# A helical minibinder against a DUF1842 protein

A tyrosine on a β-strand marked the site, with further strands beside it and a loop bearing leucine and methionine nearby. The target was a DUF1842 domain-containing protein from Chromatiaceae. All structures and binding outcomes here were predicted, and none was measured.

Target sequence: MKAMETEFYLVKLDFRPEIAGAGSMTLQLAVNPKRGTLNGRAEGLMRLGILQGSHFSANASGNLYKTGLKSMTRVVGMEGRATVSVPPPETGCYLTTFKASFAIDDDWNGVGSFAAGANIYDCHVTRAG

Starting binder: NNEEVMKELEKLKKALKKAEASGDRELAKRYAVRLIRRIFKHDLSQEKLEKFFKEFSEEEEEEEKKKKN

Backbone model:
Amino acid sequence: MKAMETEFYLVKLDFRPEIAGAGSMTLQLAVNPKRGTLNGRAEGLMRLGILQGSHFSANASGNLYKTGLKSMTRVVGMEGRATVSVPPPETGCYLTTFKASFAIDDDWNGVGSFAAGANIYDCHVTRAG
Amino acid sequence: NNEEVMKELEKLKKALKKAEASGDRELAKRYAVRLIRRIFKHDLSQEKLEKFFKEFSEEEEEEEKKKKN
């Protein structure tokens, strides 16, 4: 009955950019609905300059908040650390902050934003799995 | 200033509820976008967000708990 630590479900979200070619990511989540917590892993591409995008991966955790509304039923805030790969031909990576915030309906569709570093990418959010 | 941000979030929360009650899903989406952008831009702590949305949920619970808590 009260198995809070064992009641997780998985959600995979696509963050598609409002501005074509800017930044996108997938966010794979383990959601604990009773505690209102999430842990996730993001992988994505963001444009750091005018020539090439950089791939990143991130681990993040956060909270899911109920709004009491019928359409946008939940808001999520997540933060963590991202590893950003430099664009080829260079090699290497650097660590930076990761943040994501999004508002979604019961089907996990909505709007949101993410940043791995300084640039903010506004996105449409859809469930992918 | 956190106080001004929270005041603005309260206004957006009320606008979002009003748009939803009217059945205007596009308007509700636009307010949700504004809400998310404000939360993101001001880097509010999860503690402050939890408090903000707890108050949101408490209004619904208050109606259900007319018979007392």

The 69-residue binder laid helix 2 across the strands, helix 3 against that tyrosine, target Tyr65, and helix 1 beside the target loop from Thr67 to Met72. Each candidate was made from the baseline, the best design so far, and compared with it.

## The strands and the edge of the loop

The first candidate, p.Lys29Met/p.Phe40Tyr/p.Glu50Lys, scored about level with the baseline and was set aside. Binder Lys29 had only grazed target Val111, whereas methionine also reached Met72, Ala103, Ile104 and Gly110. The pose shifted, moving binder position 40 from the target's Lys99 region toward Gly77. Binder Glu20 lost its hydrogen bonds to the loop backbone, perhaps offsetting the new packing.

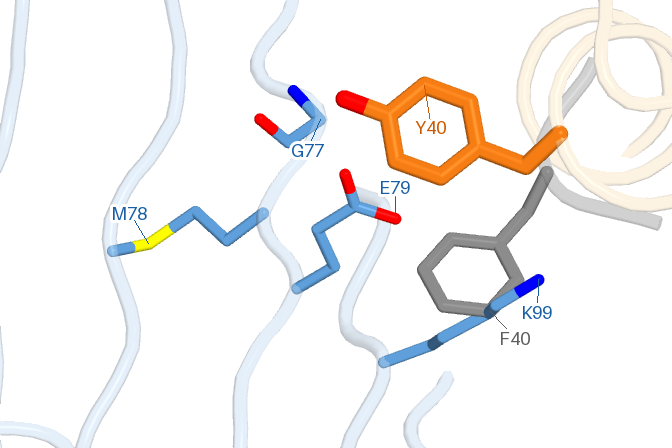
The p.Phe40Tyr edit, with the old binder overlaid on the new pose: old side chain gray, new orange, and target Gly77, Met78, Glu79 and Lys99 blue. Only one of the repeated predictions is pictured each time, with dashes for its possible hydrogen bonds; only those that persist from model to model count as bonds in the text.

The pair p.Gln46Asn/p.Phe56Tyr was predicted to weaken binding. Binder Gln46 had brushed target Asn63, Tyr65 and Gly77, while Phe56 had rested on target Thr67 and Leu69. No reliable pose emerged to show which edit mattered.

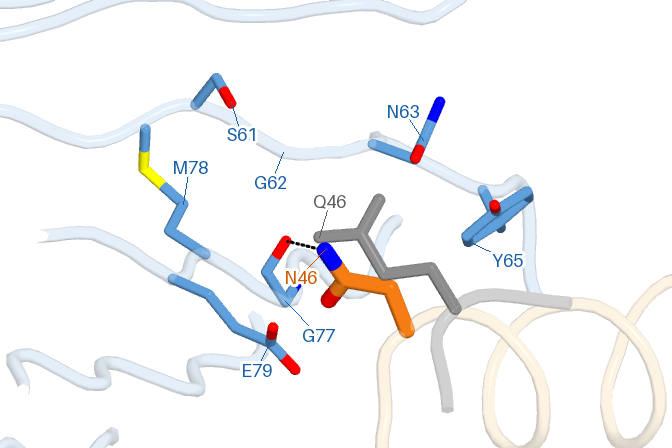
The p.Gln46Asn edit near target Asn63, Tyr65 and Gly77.

With p.Asp43Gly, computed binding hardly moved, and the baseline stood. Glycine removed the binder loop's salt bridge to target Lys99, suggesting that this charge pair contributed little.

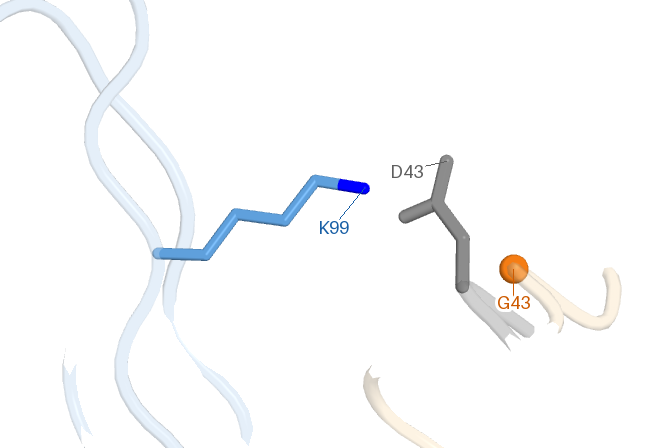
The p.Asp43Gly edit beside target Lys99.

On its own, p.Phe56Tyr scored below the baseline, again without a dependable pose. The added hydroxyl may have been hard to accommodate where the ring had met target Thr67 and Leu69.

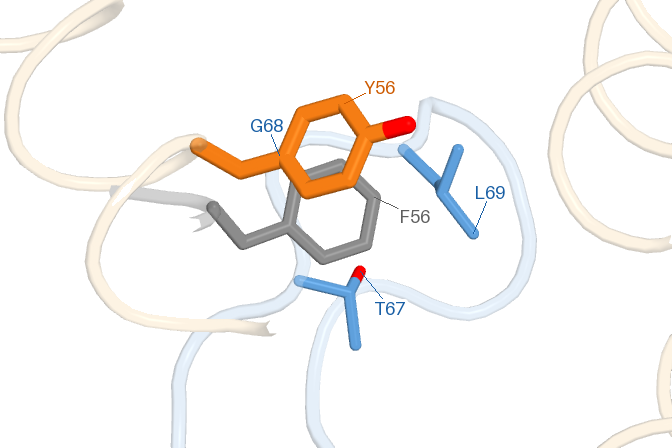
The p.Phe56Tyr edit with target Thr67, Gly68 and Leu69.

Candidate p.Phe40Tyr/p.Glu60Val came out ahead in the prediction and became the baseline. Binder Tyr40 covered less of the strands than phenylalanine had, but its backbone hydrogen-bonded to target Lys99. Binder Val60 kept glutamate's contact with target Gly68 and added Leu69, a plausible partner for a nonpolar side chain. Neither edit could be credited alone.

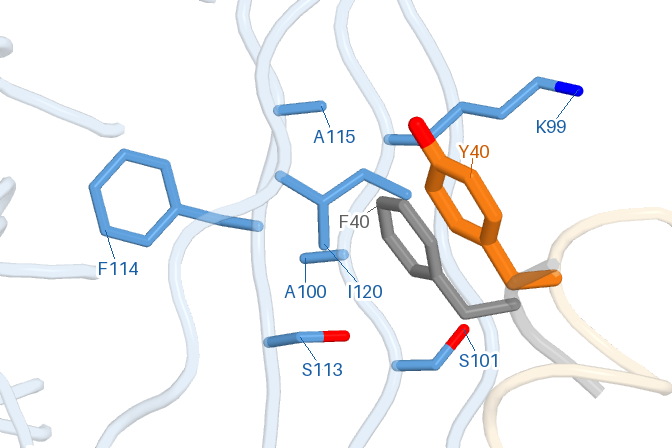
The p.Phe40Tyr edit among target Lys99, Phe114 and Ile120.

Computed binding fell sharply with p.Glu20Lys/p.Phe53Leu, and the binder could not be placed reliably. Its Glu20 had hydrogen-bonded to the backbone of target Lys70 and Ser71, and its Phe53 had covered target Tyr65, Thr67 and Val75. Lysine's charged side chain cannot accept hydrogen bonds and leucine lacks a broad ring, so either loss could have been responsible.

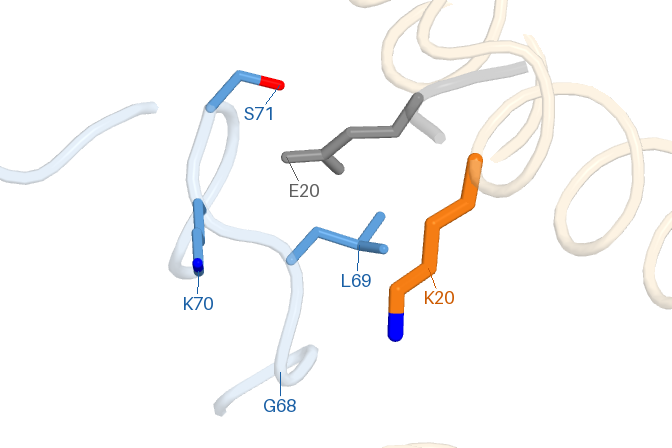
The p.Glu20Lys edit beside target Leu69, Lys70 and Ser71.

The edit p.Leu16Tyr came out behind in the prediction. Tyrosine kept leucine's contact with target Leu69, reached Met72 and hydrogen-bonded to Ser71. However, binder Glu20 lost its hold on target Leu69 and the Lys70 backbone, so the larger ring may have gained contacts at its neighbour's expense.

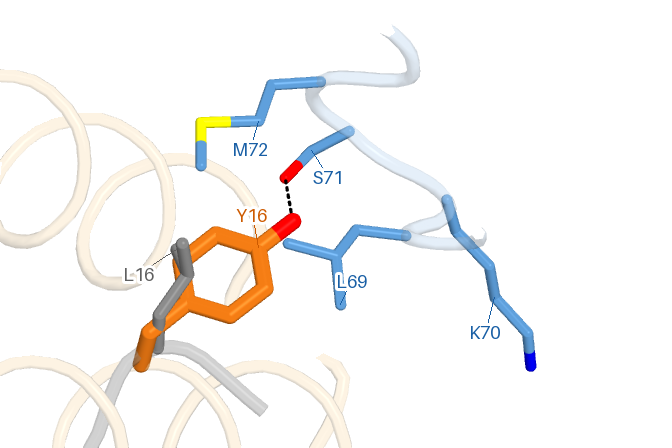
The p.Leu16Tyr edit with target Leu69, Ser71 and Met72.

## The surfaces around target Val111 and Tyr65

Candidate p.Lys29Met/p.Leu49Ile/p.Glu50Lys scored far above the baseline and replaced it. Where binder Lys29 had met only target Val111, the flexible, uncharged methionine also lay against Met72, Ala103, Ile104 and Gly110, a largely nonpolar patch. Binder Ile49 stayed on target Tyr65, and Lys50 engaged that ring more fully than glutamate had. As the pose shifted, binder Arg25 reached target Ser71 and Asp105.

The first candidate had also carried Met29 and Lys50, without a gain, but lacked Ile49 and Val60. The benefit therefore seemed to depend on the combination.

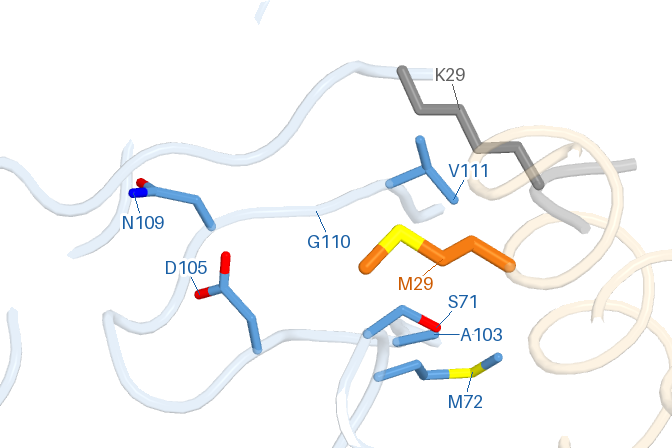
The p.Lys29Met edit among target Met72, Ala103, Gly110 and Val111.

Computed binding went down with p.Glu26Ile/p.Val33Ala. Binder position 26 escaped the like charge of target Glu18 but gave up a hydrogen bond to His124. Binder Val33 had spanned target Ser101, Phe102, Val111 and Gly112, whereas alanine reached only Val111. Either loss may have outweighed the relief from repulsion.

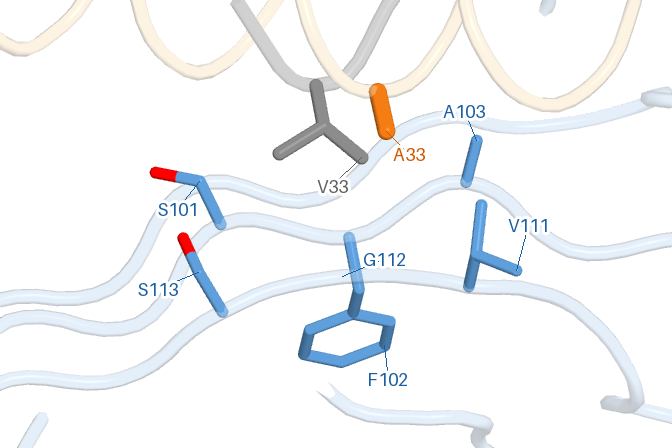
The p.Val33Ala edit over target Ser101, Phe102, Val111 and Gly112.

The edit p.Lys50Tyr left predicted binding about the same and was not kept. Tyrosine only skimmed target Tyr65, suggesting that lysine's closer packing there was dispensable, although new hydrogen bonds from binder Arg30 to the target backbone may have compensated.

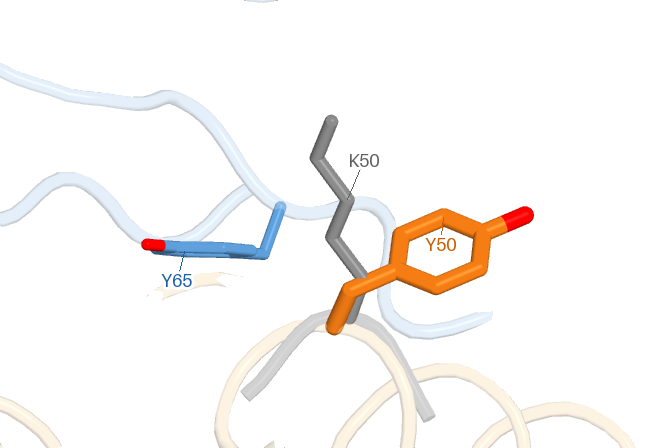
The p.Lys50Tyr edit beside target Tyr65.

Candidate p.Ile36Val/p.Gln46Pro scored below the baseline. The shorter binder Val36 kept target Ser101 but exchanged Tyr65 for Val75. Proline lost glutamine's hydrogen bonds to target Asn63 and Tyr65. Both edits thus withdrew from the tyrosine, a possible cause of the decline.

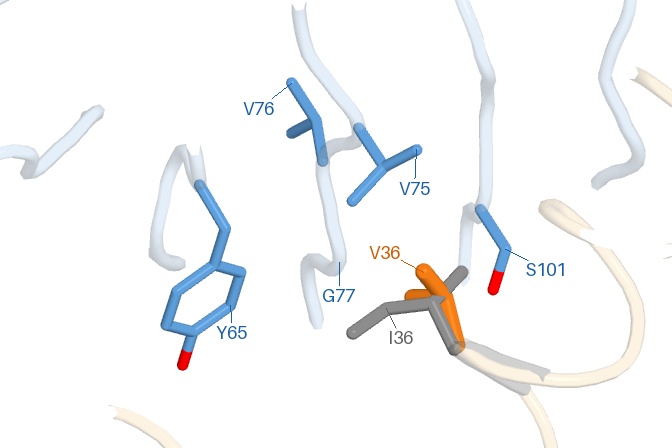
The p.Ile36Val edit with target Tyr65, Val75 and Ser101.

## The target's Ser71 loop and neighbouring strands

The edit p.Arg25Thr was predicted to strengthen binding and entered the baseline. Threonine stayed against target Ser71 but lost arginine's hydrogen bond to that backbone and its salt bridge to target Asp105. The contacts did not explain the gain, though a shorter side chain may have cost less to immobilize.

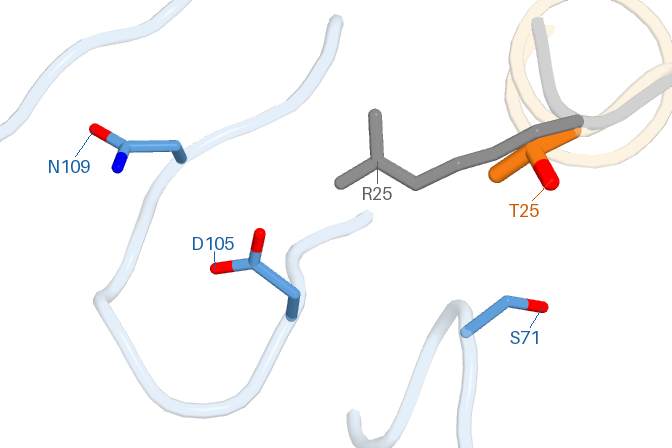
The p.Arg25Thr edit near target Ser71, Asp105 and Asn109.

Made singly, p.Val33Ala came out behind in the prediction. Alanine again retained only target Val111, and binder Met29 lost target Ala103. Valine's branches apparently both covered the strands and helped seat the methionine one helical turn away.

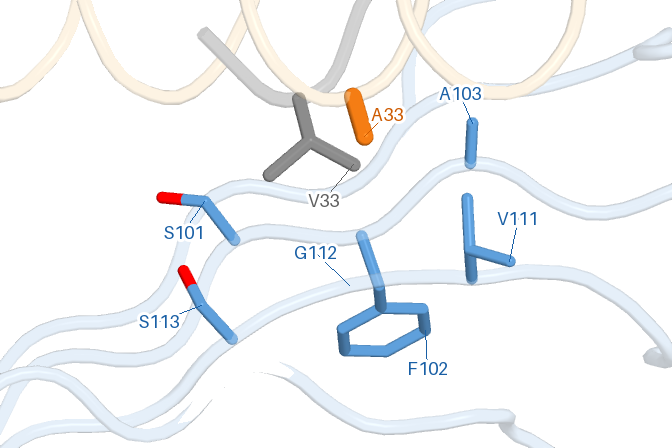
The p.Val33Ala edit facing target Ser101, Ala103 and Val111.

Candidate p.Arg30Lys/p.Val33Ala/p.Gln46Pro scored far below the baseline. Besides valine's packing, the binder lost Arg30's salt bridge to target Glu18 and Gln46's hydrogen bonds to target Asn63 and Tyr65. The drop exceeded that from alanine alone, implicating one or both of the other edits.

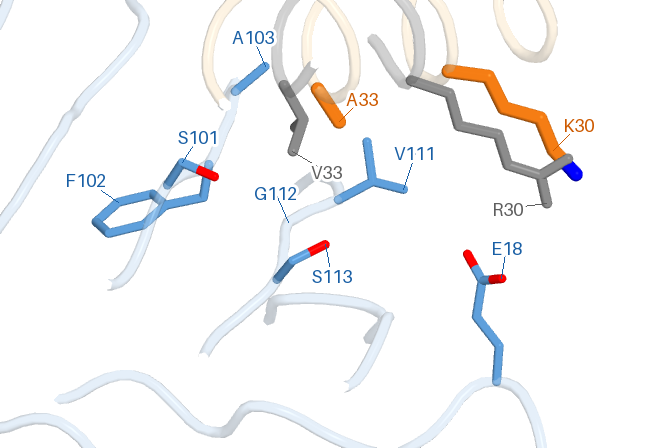
The p.Arg30Lys/p.Val33Ala edits with target Glu18, Ser101 and Val111.

With p.Met29Leu, computed binding went down steeply. Leucine kept target Met72 and Val111 but missed Ala103, Ile104 and Gly110, while binder Val33 slipped off target Ser101 and Phe102. Since leucine is also nonpolar, methionine's longer, unbranched shape probably made the difference.

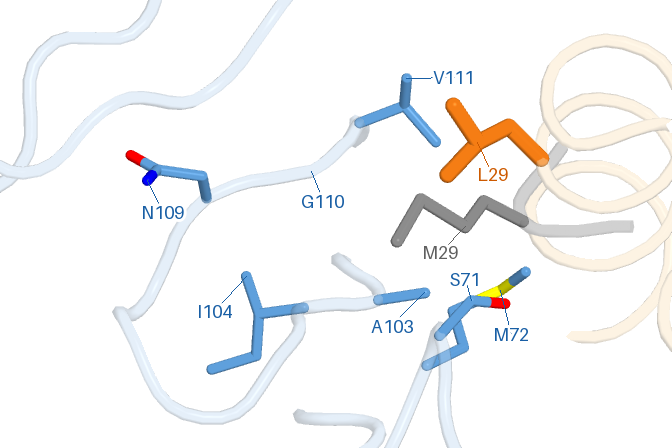
The p.Met29Leu edit among target Met72, Ala103, Ile104 and Val111.

Candidate p.Glu20Tyr roughly tied with the baseline in the prediction and was not adopted. Like glutamate, tyrosine lay against target Leu69, and it hydrogen-bonded to the backbone of Lys70 and Ser71, where glutamate had bonded only to Ser71. A negative charge seemed unnecessary in this setting.

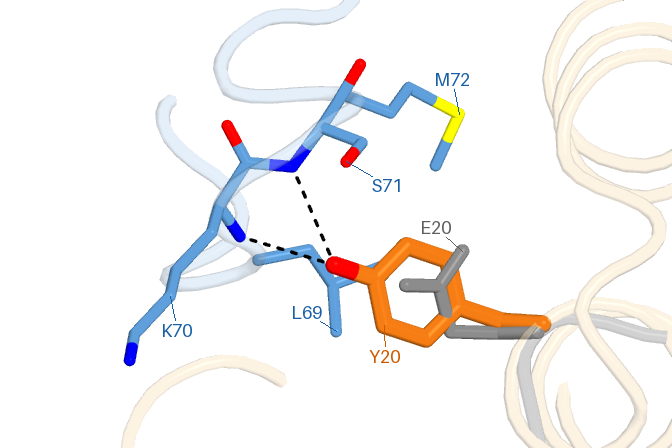
The p.Glu20Tyr edit beside target Leu69, Lys70 and Ser71.

## The whole interface

The best design carried p.Arg25Thr/p.Lys29Met/p.Phe40Tyr/p.Leu49Ile/p.Glu50Lys/p.Glu60Val. It scored far above the start, with a confidently predicted interface.

Final binder: NNEEVMKELEKLKKALKKAEASGDTELAMRYAVRLIRRIYKHDLSQEKIKKFFKEFSEEVEEEEKKKKN

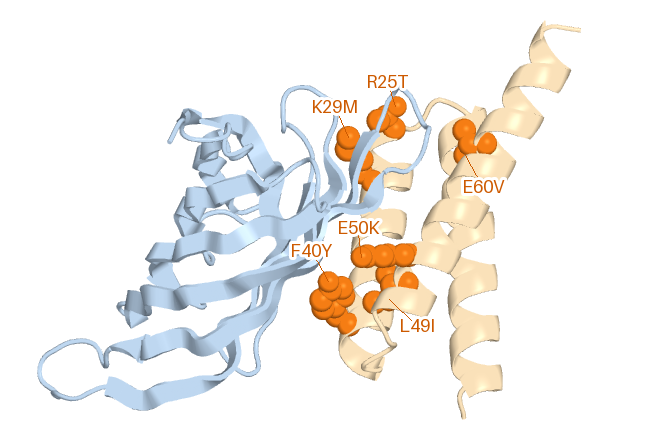
The final complex, with the target pale blue, the binder pale orange and side chains that differ from the start as orange spheres.

On binder helix 2, the predictions favored closely fitted nonpolar side chains: Met29 reaching between target Met72, Ala103 and Val111, and Val33 covering the adjacent strands. Threonine was preferred to arginine at binder position 25. Target Tyr65 was surrounded by nonpolar binder Ile36, Ile49 and Phe53 and by hydrogen-bonding Tyr40 and Gln46, although none of these was tested alone. At target Leu69, the favored design offered nonpolar Phe56 and Val60, while binder position 20 accepted either glutamate or tyrosine to hydrogen-bond with the loop.

Binder positions 43 and 50 tolerated the replacements tried. The predictions argued against leucine at 29, alanine at 33 and tyrosine at 16 or 56, and, from combined edits only, against lysine at 20, leucine at 53 and proline at 46. Overall, they favored side chains shaped to each patch over added bulk or salt bridges for their own sake.